# A nanobody against the helices of a phasin

The helical site on this Desulfuromonadaceae phasin family protein mixes exposed hydrophobic side chains with glutamines, glutamates and lysines. A binder has to cover the greasy surface without burying the polar groups unpaired. All structures and effects described here are model predictions, plausible but untested by experiment.

Target: MQEENEPKTEKKSNIEEMWNTALKTTQDTVKSLVRPATCYVQAAQKKIELTILSRKIAMAQSDLGKRIDQARDNQVANVFEDAEVKAALETLDPLKKTAAKLKEEIDNLQNQVCPAPPEDNEPKA

Starting nanobody: QVQLQESGGGLVQAGGSLRLSCAASGNPFLIRSIGWYRQAPGKEREFVAAIIAEDYIDYADSVKGRFTISRDNAKNTVYLQMNSLKPEDTAVYYCASLYGGYWGQGTQVTVSS

Here is the predicted structure of the unmutated complex.
């Protein structure tokens, strides 16, 4: 089936779908919260951000693999000295650092006691 | 109520420039992760650009090199600088936040040939 003509690729649709899915997920998360304390919404946002970065990391890792393979095909003696391999690593390394920082921030938010909003039945008047 | 407000749209000739603003009221987390979208008549809304977390930025291929997204935390505002505008850029432009999934009301951009 796919060996006939190379079917068209729609990579722009994949990027757009990722962002649209992120917005839908955050909307659904907020709607499902009984008492949306700020810390819960912040944690949900950071988890979605981490999901986006994780997908970008996977794409950057795939690109790195392609660049290494191309450098070998071009008979580069040391593939890690290839300019495109170096550029791919310079893209990937900061993404991994940012994702690690996000994971730490999420863990810190989840270790905080996000107080449930005070019960409405608490007598005040 | 949490709100995002777009502004800066208008009528411009092809090749011209506009800067759109997405201003958030009162909550700095609204602008931490902002996406710009656009919708032309009779078409589905499509992604344009996003700034996420501290400074991760992504663009649709159709606008790369022409559009620039930026954030001013002091003004609680995200900007979309649009250069080298084409008639195909004509649309209502919306901003949306990953904080709660809120959308702005939209601002019309019309690029005449």
């Amino acid at each position: 089936m796919q060996e006939e003509n190379e079917p068209k690729t729609e990579k722009k649709s994949n990027i757009e779908e990722m962002w649209n899915t992120a917005l839908k997920t955050t909307q659904d998360t907020v709607k499902s919260l009984v008492r949306p304390a700020t810390c819960y919404v912040q944690a949900a946002q950071k988890k979605i951000e981490l999901t986006i970065l994780s997908r970008k990391i996977a794409m950057a890792q795939s690109d790195l693999g392609k660049r290494i393979d191309q450098a070998r095909d071009n008979q580069v003696a040391n593939v890690f000295e290839d300019a495109e391999v170096k550029a791919a690593l310079e893209t990937l390394d900061p993404l991994k650092k940012t994702a690690a920082k996000l994971k730490e921030e999420i863990d810190n938010l989840q270790n905080q006691v996000c107080p449930a909003p005070p019960e409405d039945n608490e007598p005040k008047a | 109520q949490v709100q995002l407000q777009e502004s800066g749209g208008g009528l411009v000739q092809a090749g011209g420039s506009l800067r759109l603003s997405c201003a958030a009221s009162g909550n700095p987390f609204l602008i931490r992760s902002i996406g710009w979208y656009r919708q032309a008549p009779g078409k589905e809304r499509e992604f344009v650009a996003a700034i996420i977390a501290e400074d991760y930025i992504d663009y649709a291929d159709s606008v790369k090199g022409r559009f620039t997204i930026s954030r001013d935390n002091a003004k609680n505002t995200v900007y979309l600088q649009m250069n080298s505008l084409k008639p195909e850029d004509t649309a209502v432009y919306y901003c949306a936040s990953l904080y709660g999934g809120y959308w702005g009301q939209g601002t019309q951009v019309t690029v005449s040939s």

Numbering is sequential along each chain, with no antibody scheme. Each mutant is built on the reference, the best design so far, and compared with it.

## The three loops against the helices

The first mutant is F29->G/S33->N/S97->R. In CDR1, F29 rests on target Q42 and S33 hydrogen-bonds to target E49, while S97 in CDR3 grazes target L23 and T26. Computed binding drops sharply, and no reliable pose remains to show why.

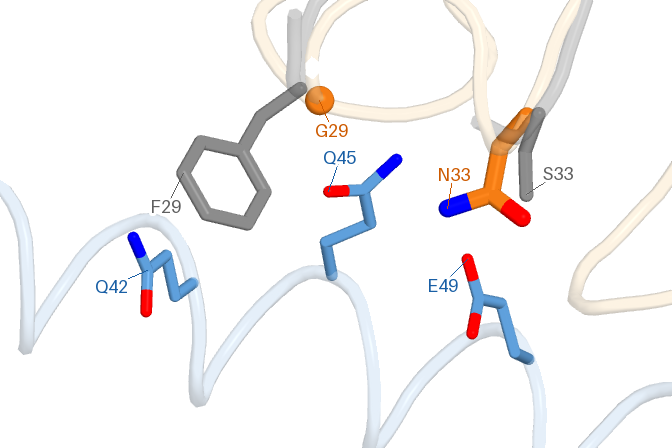
S33->N and F29->G near target Q42, Q45 and E49, overlaid on the reference pose, with old side chains gray, new ones orange and target residues blue. Each close-up shows one of several predicted models, with close polar atoms joined by dashes; the text follows the consensus of the predictions, so the two can differ.

S33->P/A96->I/G101->S alters the same serine, an alanine lying on target L23, and a glycine whose backbone bonds to target Q27. It scores far below the reference and cannot be placed confidently. Proline lacks the hydroxyl for target E49, which may contribute.

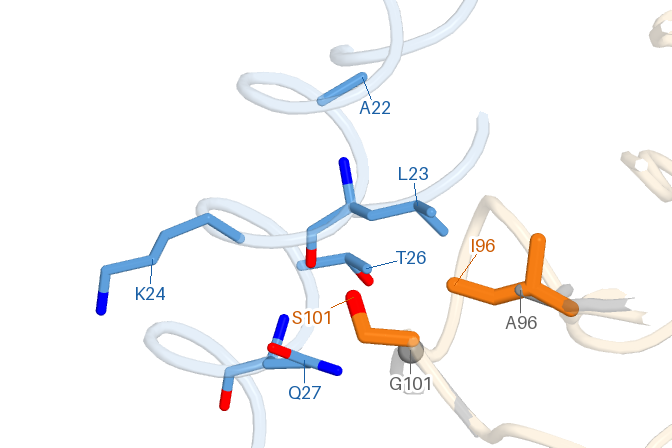
G101->S and A96->I by target L23, T26 and Q27, overlaid on the reference pose.

In R32->Q/A50->W/Y56->W, R32 forms salt bridges with target E49 and E105, A50 touches target W19, and Y56 lies on target L53, K56 and L95. Predicted binding is much weaker, with no settled pose. Lost charge pairing and crowding are both plausible causes.

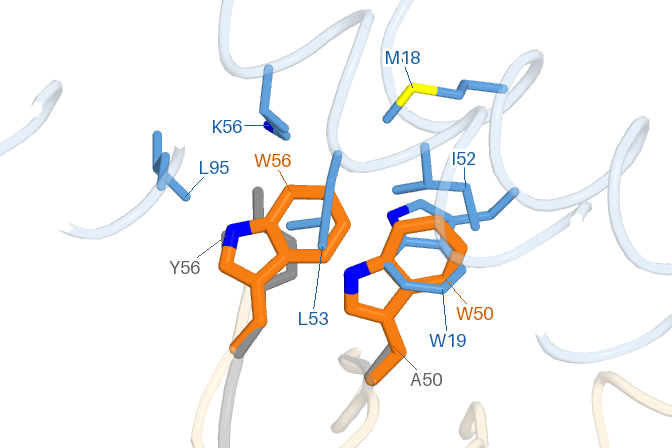
Y56->W and A50->W near target W19, L53 and K56, overlaid on the reference pose.

F29->L/I52->V/L98->F keeps three contacts hydrophobic: F29 on target Q42, I52 on target W19, E49 and I52, and L98 among target A22, L23, Q45 and I48. Computed binding falls steeply and the pose is uncertain, suggesting that shape matters as well as hydrophobicity.

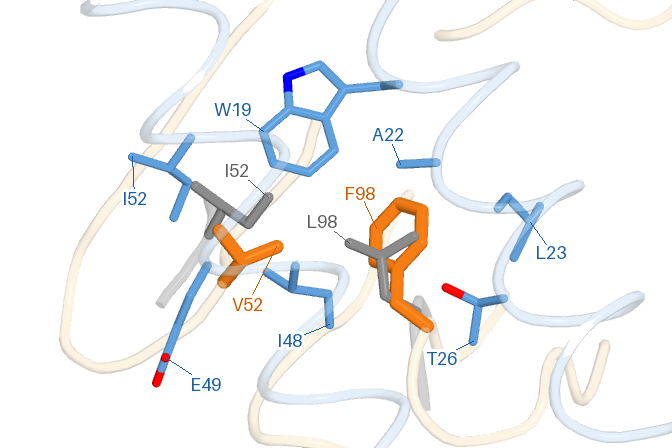
L98->F and I52->V with target W19, L23, I48 and I52.

A50->V/S97->T/L98->T puts beta-branched residues beside target W19, L23 and T26. The mutant scores far below the reference, without a dependable pose. Threonine may be too short and polar to replace L98.

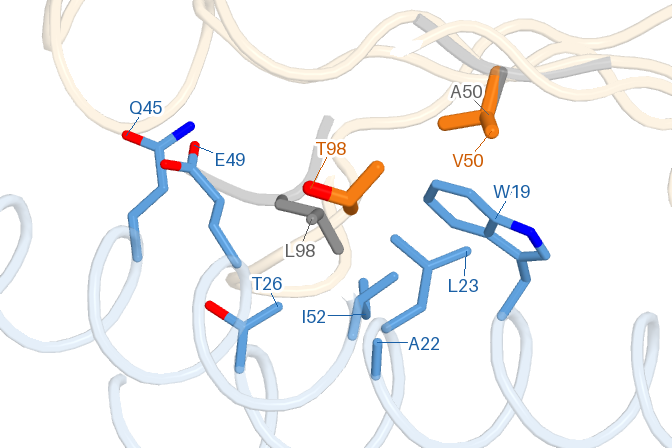
L98->T and A50->V near target W19, A22 and L23, overlaid on the reference pose.

L98->A/G100->R/G101->V replaces that leucine and the glycines whose backbones bond to target T26 and Q27. It is predicted to bind far more weakly, and its placement is unresolved. Alanine could leave a cavity, while the added side chains could obstruct the backbone's approach.

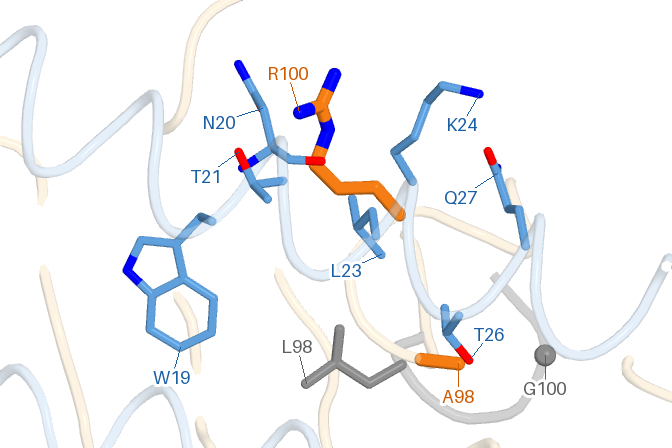
L98->A and G100->R near target L23, T26 and Q27, overlaid on the reference pose.

R32->E/S33->Y/Y56->L/G100->S changes both partners of target E49, the tyrosine on target K56 and the glycine at target T26. Computed binding goes far down, with no credible pose. E32 would face two target glutamates, so repulsion is one suspect.

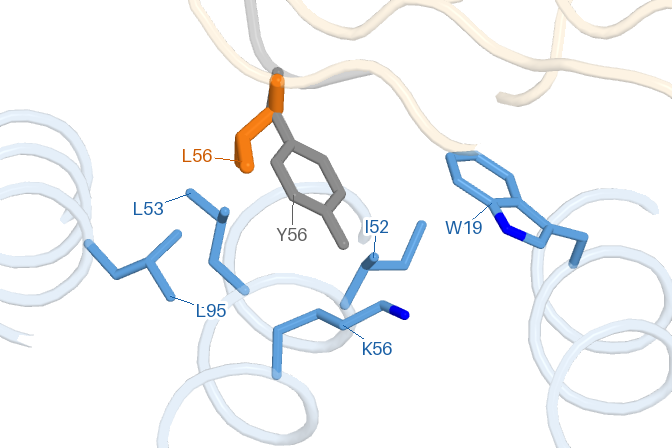
Y56->L near target L53, K56 and L95, overlaid on the reference pose.

## CDR2 and CDR3 around target W19

I52->L/Y56->I/G101->S changes the residues on target W19, K56 and Q27, respectively. The mutant is predicted to bind more tightly and becomes the reference. The pose shifts: L52 touches target W19 and E49, I56 meets target K56, L95 and T98, and L98 reaches target E49 and I52. Hydrogen bonds from positions 56 and 101 disappear, so better packing may outweigh them.

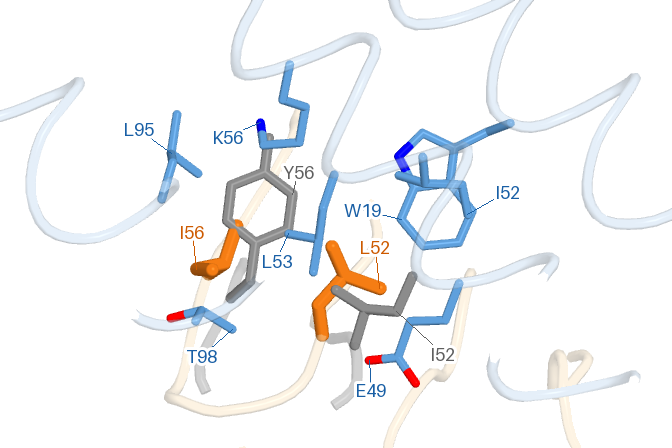
Y56->I and I52->L with target W19, E49, K56, L95 and T98.

L52->I/L98->F/S101->G alters two leucines that share target W19 and E49, plus a serine skimming target Q27. It scores far below the reference. G101 regains its backbone bond, but the pose moves, F98 lies on target W19, A22 and L23, and Y99 loses its bond to target E49. The ring may fit poorly between the helices.

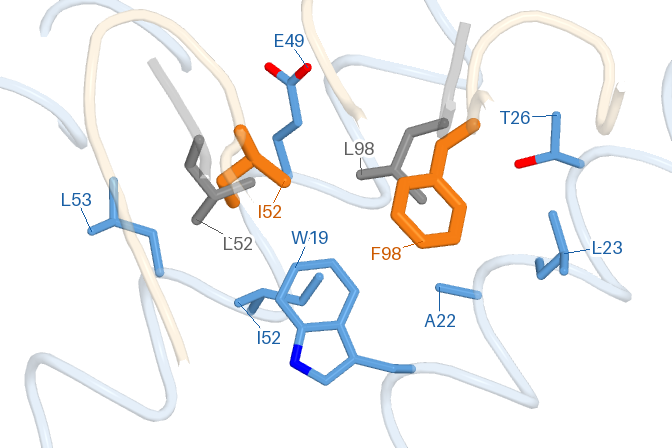
L98->F and L52->I with target W19, A22, L23 and I52.

S33->H/L52->V/L98->Y replaces three residues that all contact target E49. Predicted binding is much weaker, and no convincing pose emerges. Histidine and tyrosine may overfill this shared space.

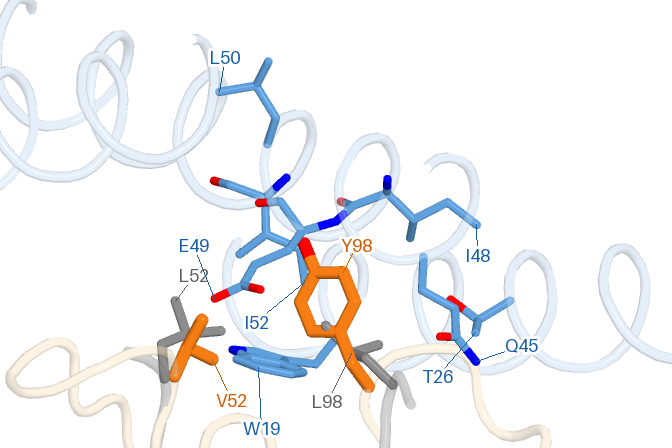
L98->Y and L52->V near target W19, I48 and E49, overlaid on the reference pose.

## The glutamine face and the CDR2 turn

In F29->S/I34->V/Y99->F/S101->G, F29 only brushes target Q42, I34 has no steady contact, Y99 engages target Q45, K46 and E49, and S101 skims target Q27. Computed binding goes up, and all four substitutions enter the reference. F99 lies on target V41, Q42 and Q45, while the backbones of S29 and G101 bond to target Q45 and Q27. Losing the hydroxyl may let the ring settle toward the valine, though no substitution is tested alone.

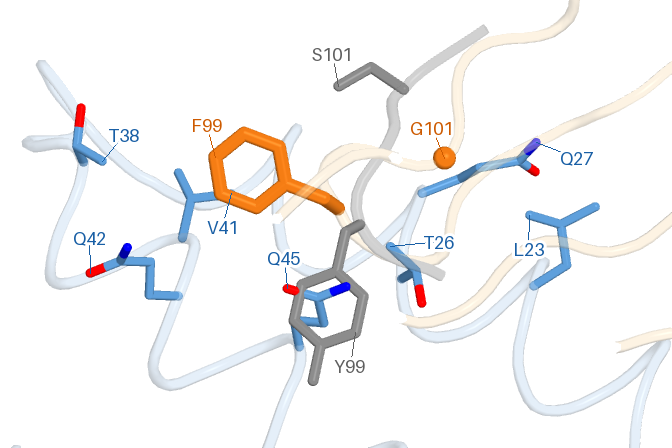
Y99->F and S101->G with target Q27, V41, Q42 and Q45.

P28->S/E54->G/I57->P changes two residues without steady contacts and E54, which touches target T98 and pairs with target K101. The mutant scores above the reference and replaces it. The salt bridge is gone and G54 and P57 scarcely reach the target, but framework Y37 and F47 gain hydrogen bonds to target N20 and E16. An indirect effect of loop shape is possible.

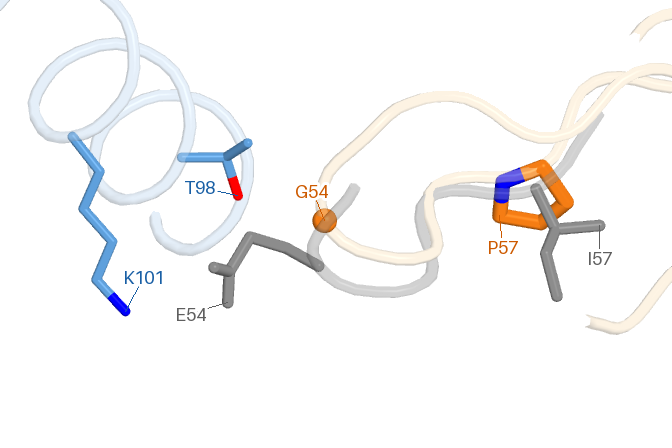
E54->G and I57->P with target T98 and K101.

## CDR3 and its neighbors across the site

L52->I/F99->N/G100->D acts where L52 covers target W19, E49, I52 and L53, F99 spans target T38, V41, Q42 and Q45, and G100 bonds to target T26. Computed binding plunges, leaving no trustworthy pose. Asparagine probably cannot supply the ring's broad packing surface.

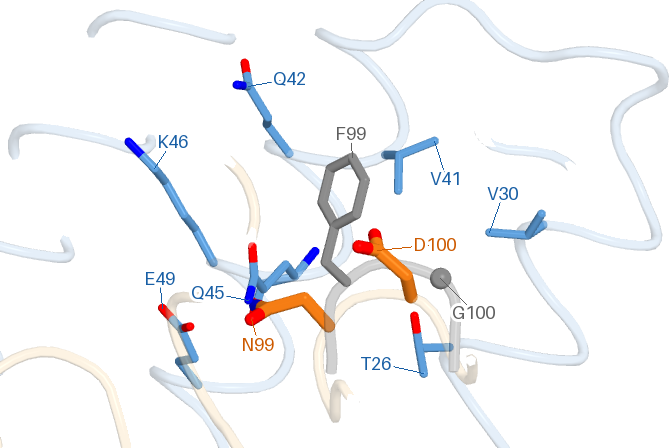
F99->N and G100->D near target T26, V41 and Q45, overlaid on the reference pose.

L52->P/S97->T/L98->H replaces both leucines on target W19 and the serine grazing target T26. It is predicted to bind much more weakly and has no clear placement. Proline may distort CDR2, and histidine brings polarity to a hydrophobic patch.

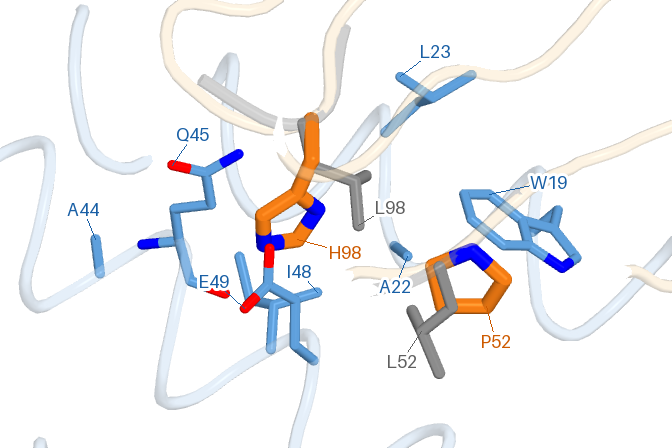
L98->H and L52->P near target W19, L23 and I48, overlaid on the reference pose.

G54->N/S97->Y/G100->N enlarges two residues with marginal contacts, at target T98 and at L23 and T26, along with the glycine bonded to T26. It scores far below the reference, with an unreliable pose. CDR3 may lack room for the additions.

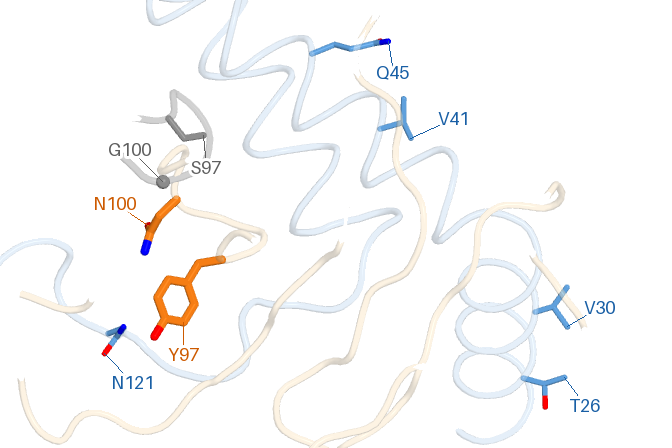
G100->N and S97->Y with target T26, V30 and V41.

L52->I/P57->I/F99->Y restores starting residues at contacts with target W19 and Q45 and at a faint one with target K56. Computed binding goes down, though less drastically. I52 misses target E49 and L53, Y99 misses target T38, and R32 loses its salt bridge to target E105. Leucine and phenylalanine appear to seat the loops better.

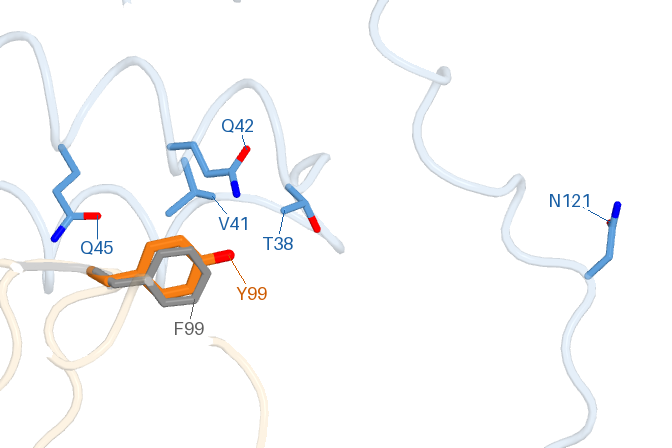
F99->Y with target T38, V41, Q42 and Q45.

S29->G/L52->F/G101->M changes the serine bonded to target Q42 and Q45, the leucine on target W19 and the glycine bonded to target Q27. Predicted binding is far weaker. F52 adds target K56 and M101 reaches target V30, but bonds to all three glutamines vanish, as does Y37's to target N20. The extra packing apparently cannot compensate.

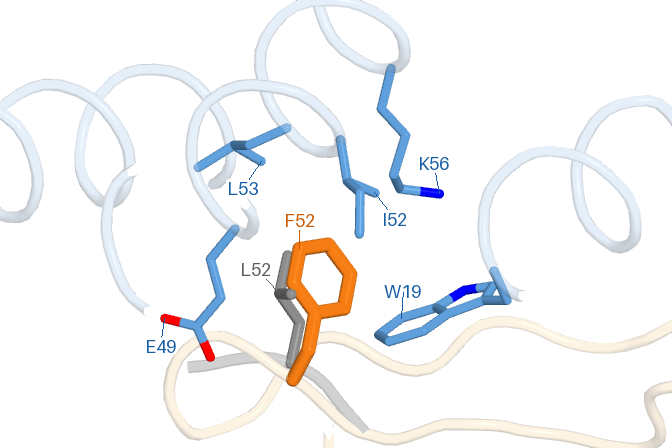
L52->F with target W19, E49, I52, L53 and K56.

R32->Q/I51->Y/P57->N/L98->G replaces the arginine bridging target E49 and E105, two residues just reaching target W19 and K56, and the central CDR3 leucine on target L23 and I48. It scores far below the reference and lacks a defined pose, plausibly because both charge pairing and hydrophobic packing are removed.

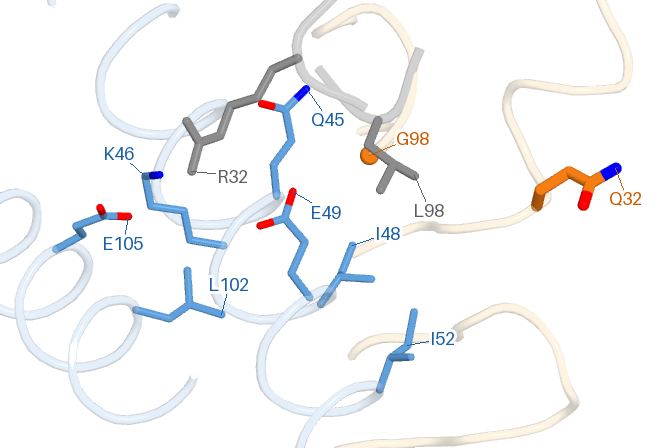
L98->G and R32->Q with target I48, E49 and E105.

In Y59->E/G101->L/Y102->I, Y59 brushes target I15, G101 bonds to target Q27, and Y102 makes no steady contact. Computed binding falls a long way. L101 packs on target V30 as the pose shifts, G100 takes over the bond to Q27, and S29 and R32 lose contacts with target Q45. Bulk at 101 may displace the binder.

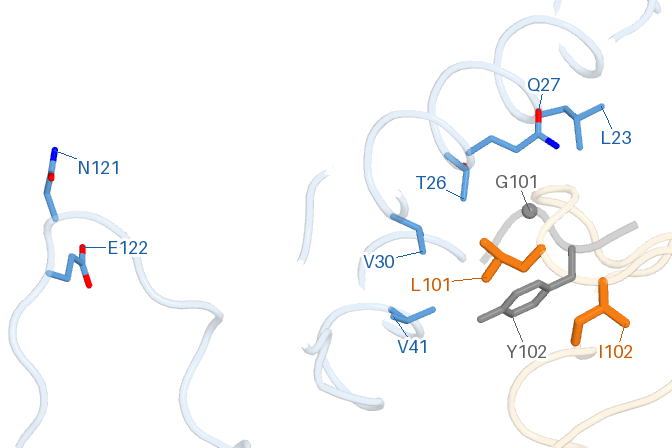
G101->L and Y102->I with target T26, Q27 and V30.

## What the site asks of a binder

The best design carries P28->S/F29->S/I34->V/I52->L/E54->G/Y56->I/I57->P/Y99->F. It is predicted to bind far more tightly than the start, with moderate confidence in the modelled interface.

Final nanobody: QVQLQESGGGLVQAGGSLRLSCAASGNSSLIRSVGWYRQAPGKEREFVAAILAGDIPDYADSVKGRFTISRDNAKNTVYLQMNSLKPEDTAVYYCASLFGGYWGQGTQVTVSS

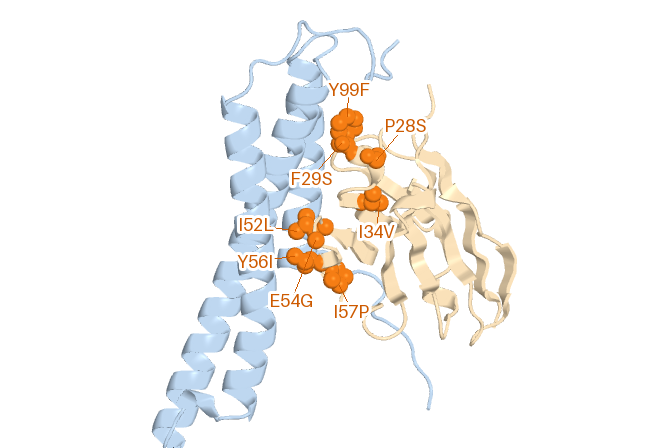
The whole final complex, with the target pale blue, the binder pale orange and side chains that differ from the start as orange spheres.

The predictions favor a hydrophobic center over target W19 and L23, made by binder L52 and L98 with F47, A50, A96 and W103 around them. Every mutant that replaces L98 scores far lower, although each carries other substitutions too. At the edges, the favored residues are F99 against target V41 and its neighboring glutamines, and I56 on target L95 and T98.

The favored polar contacts pair binder R32 with target E49 and E105, S33 with E49, D58 with W19 and K56, Y37 with N20, and S29 with Q42 and Q45. Glycines at binder positions 100 and 101 offer backbone bonds to target T26 and Q27, though serine at 101 appears tolerable. The predictions argue against removing the charge at 32, changing the size or polarity of the central leucines, and adding bulk at 97, 100 or 101.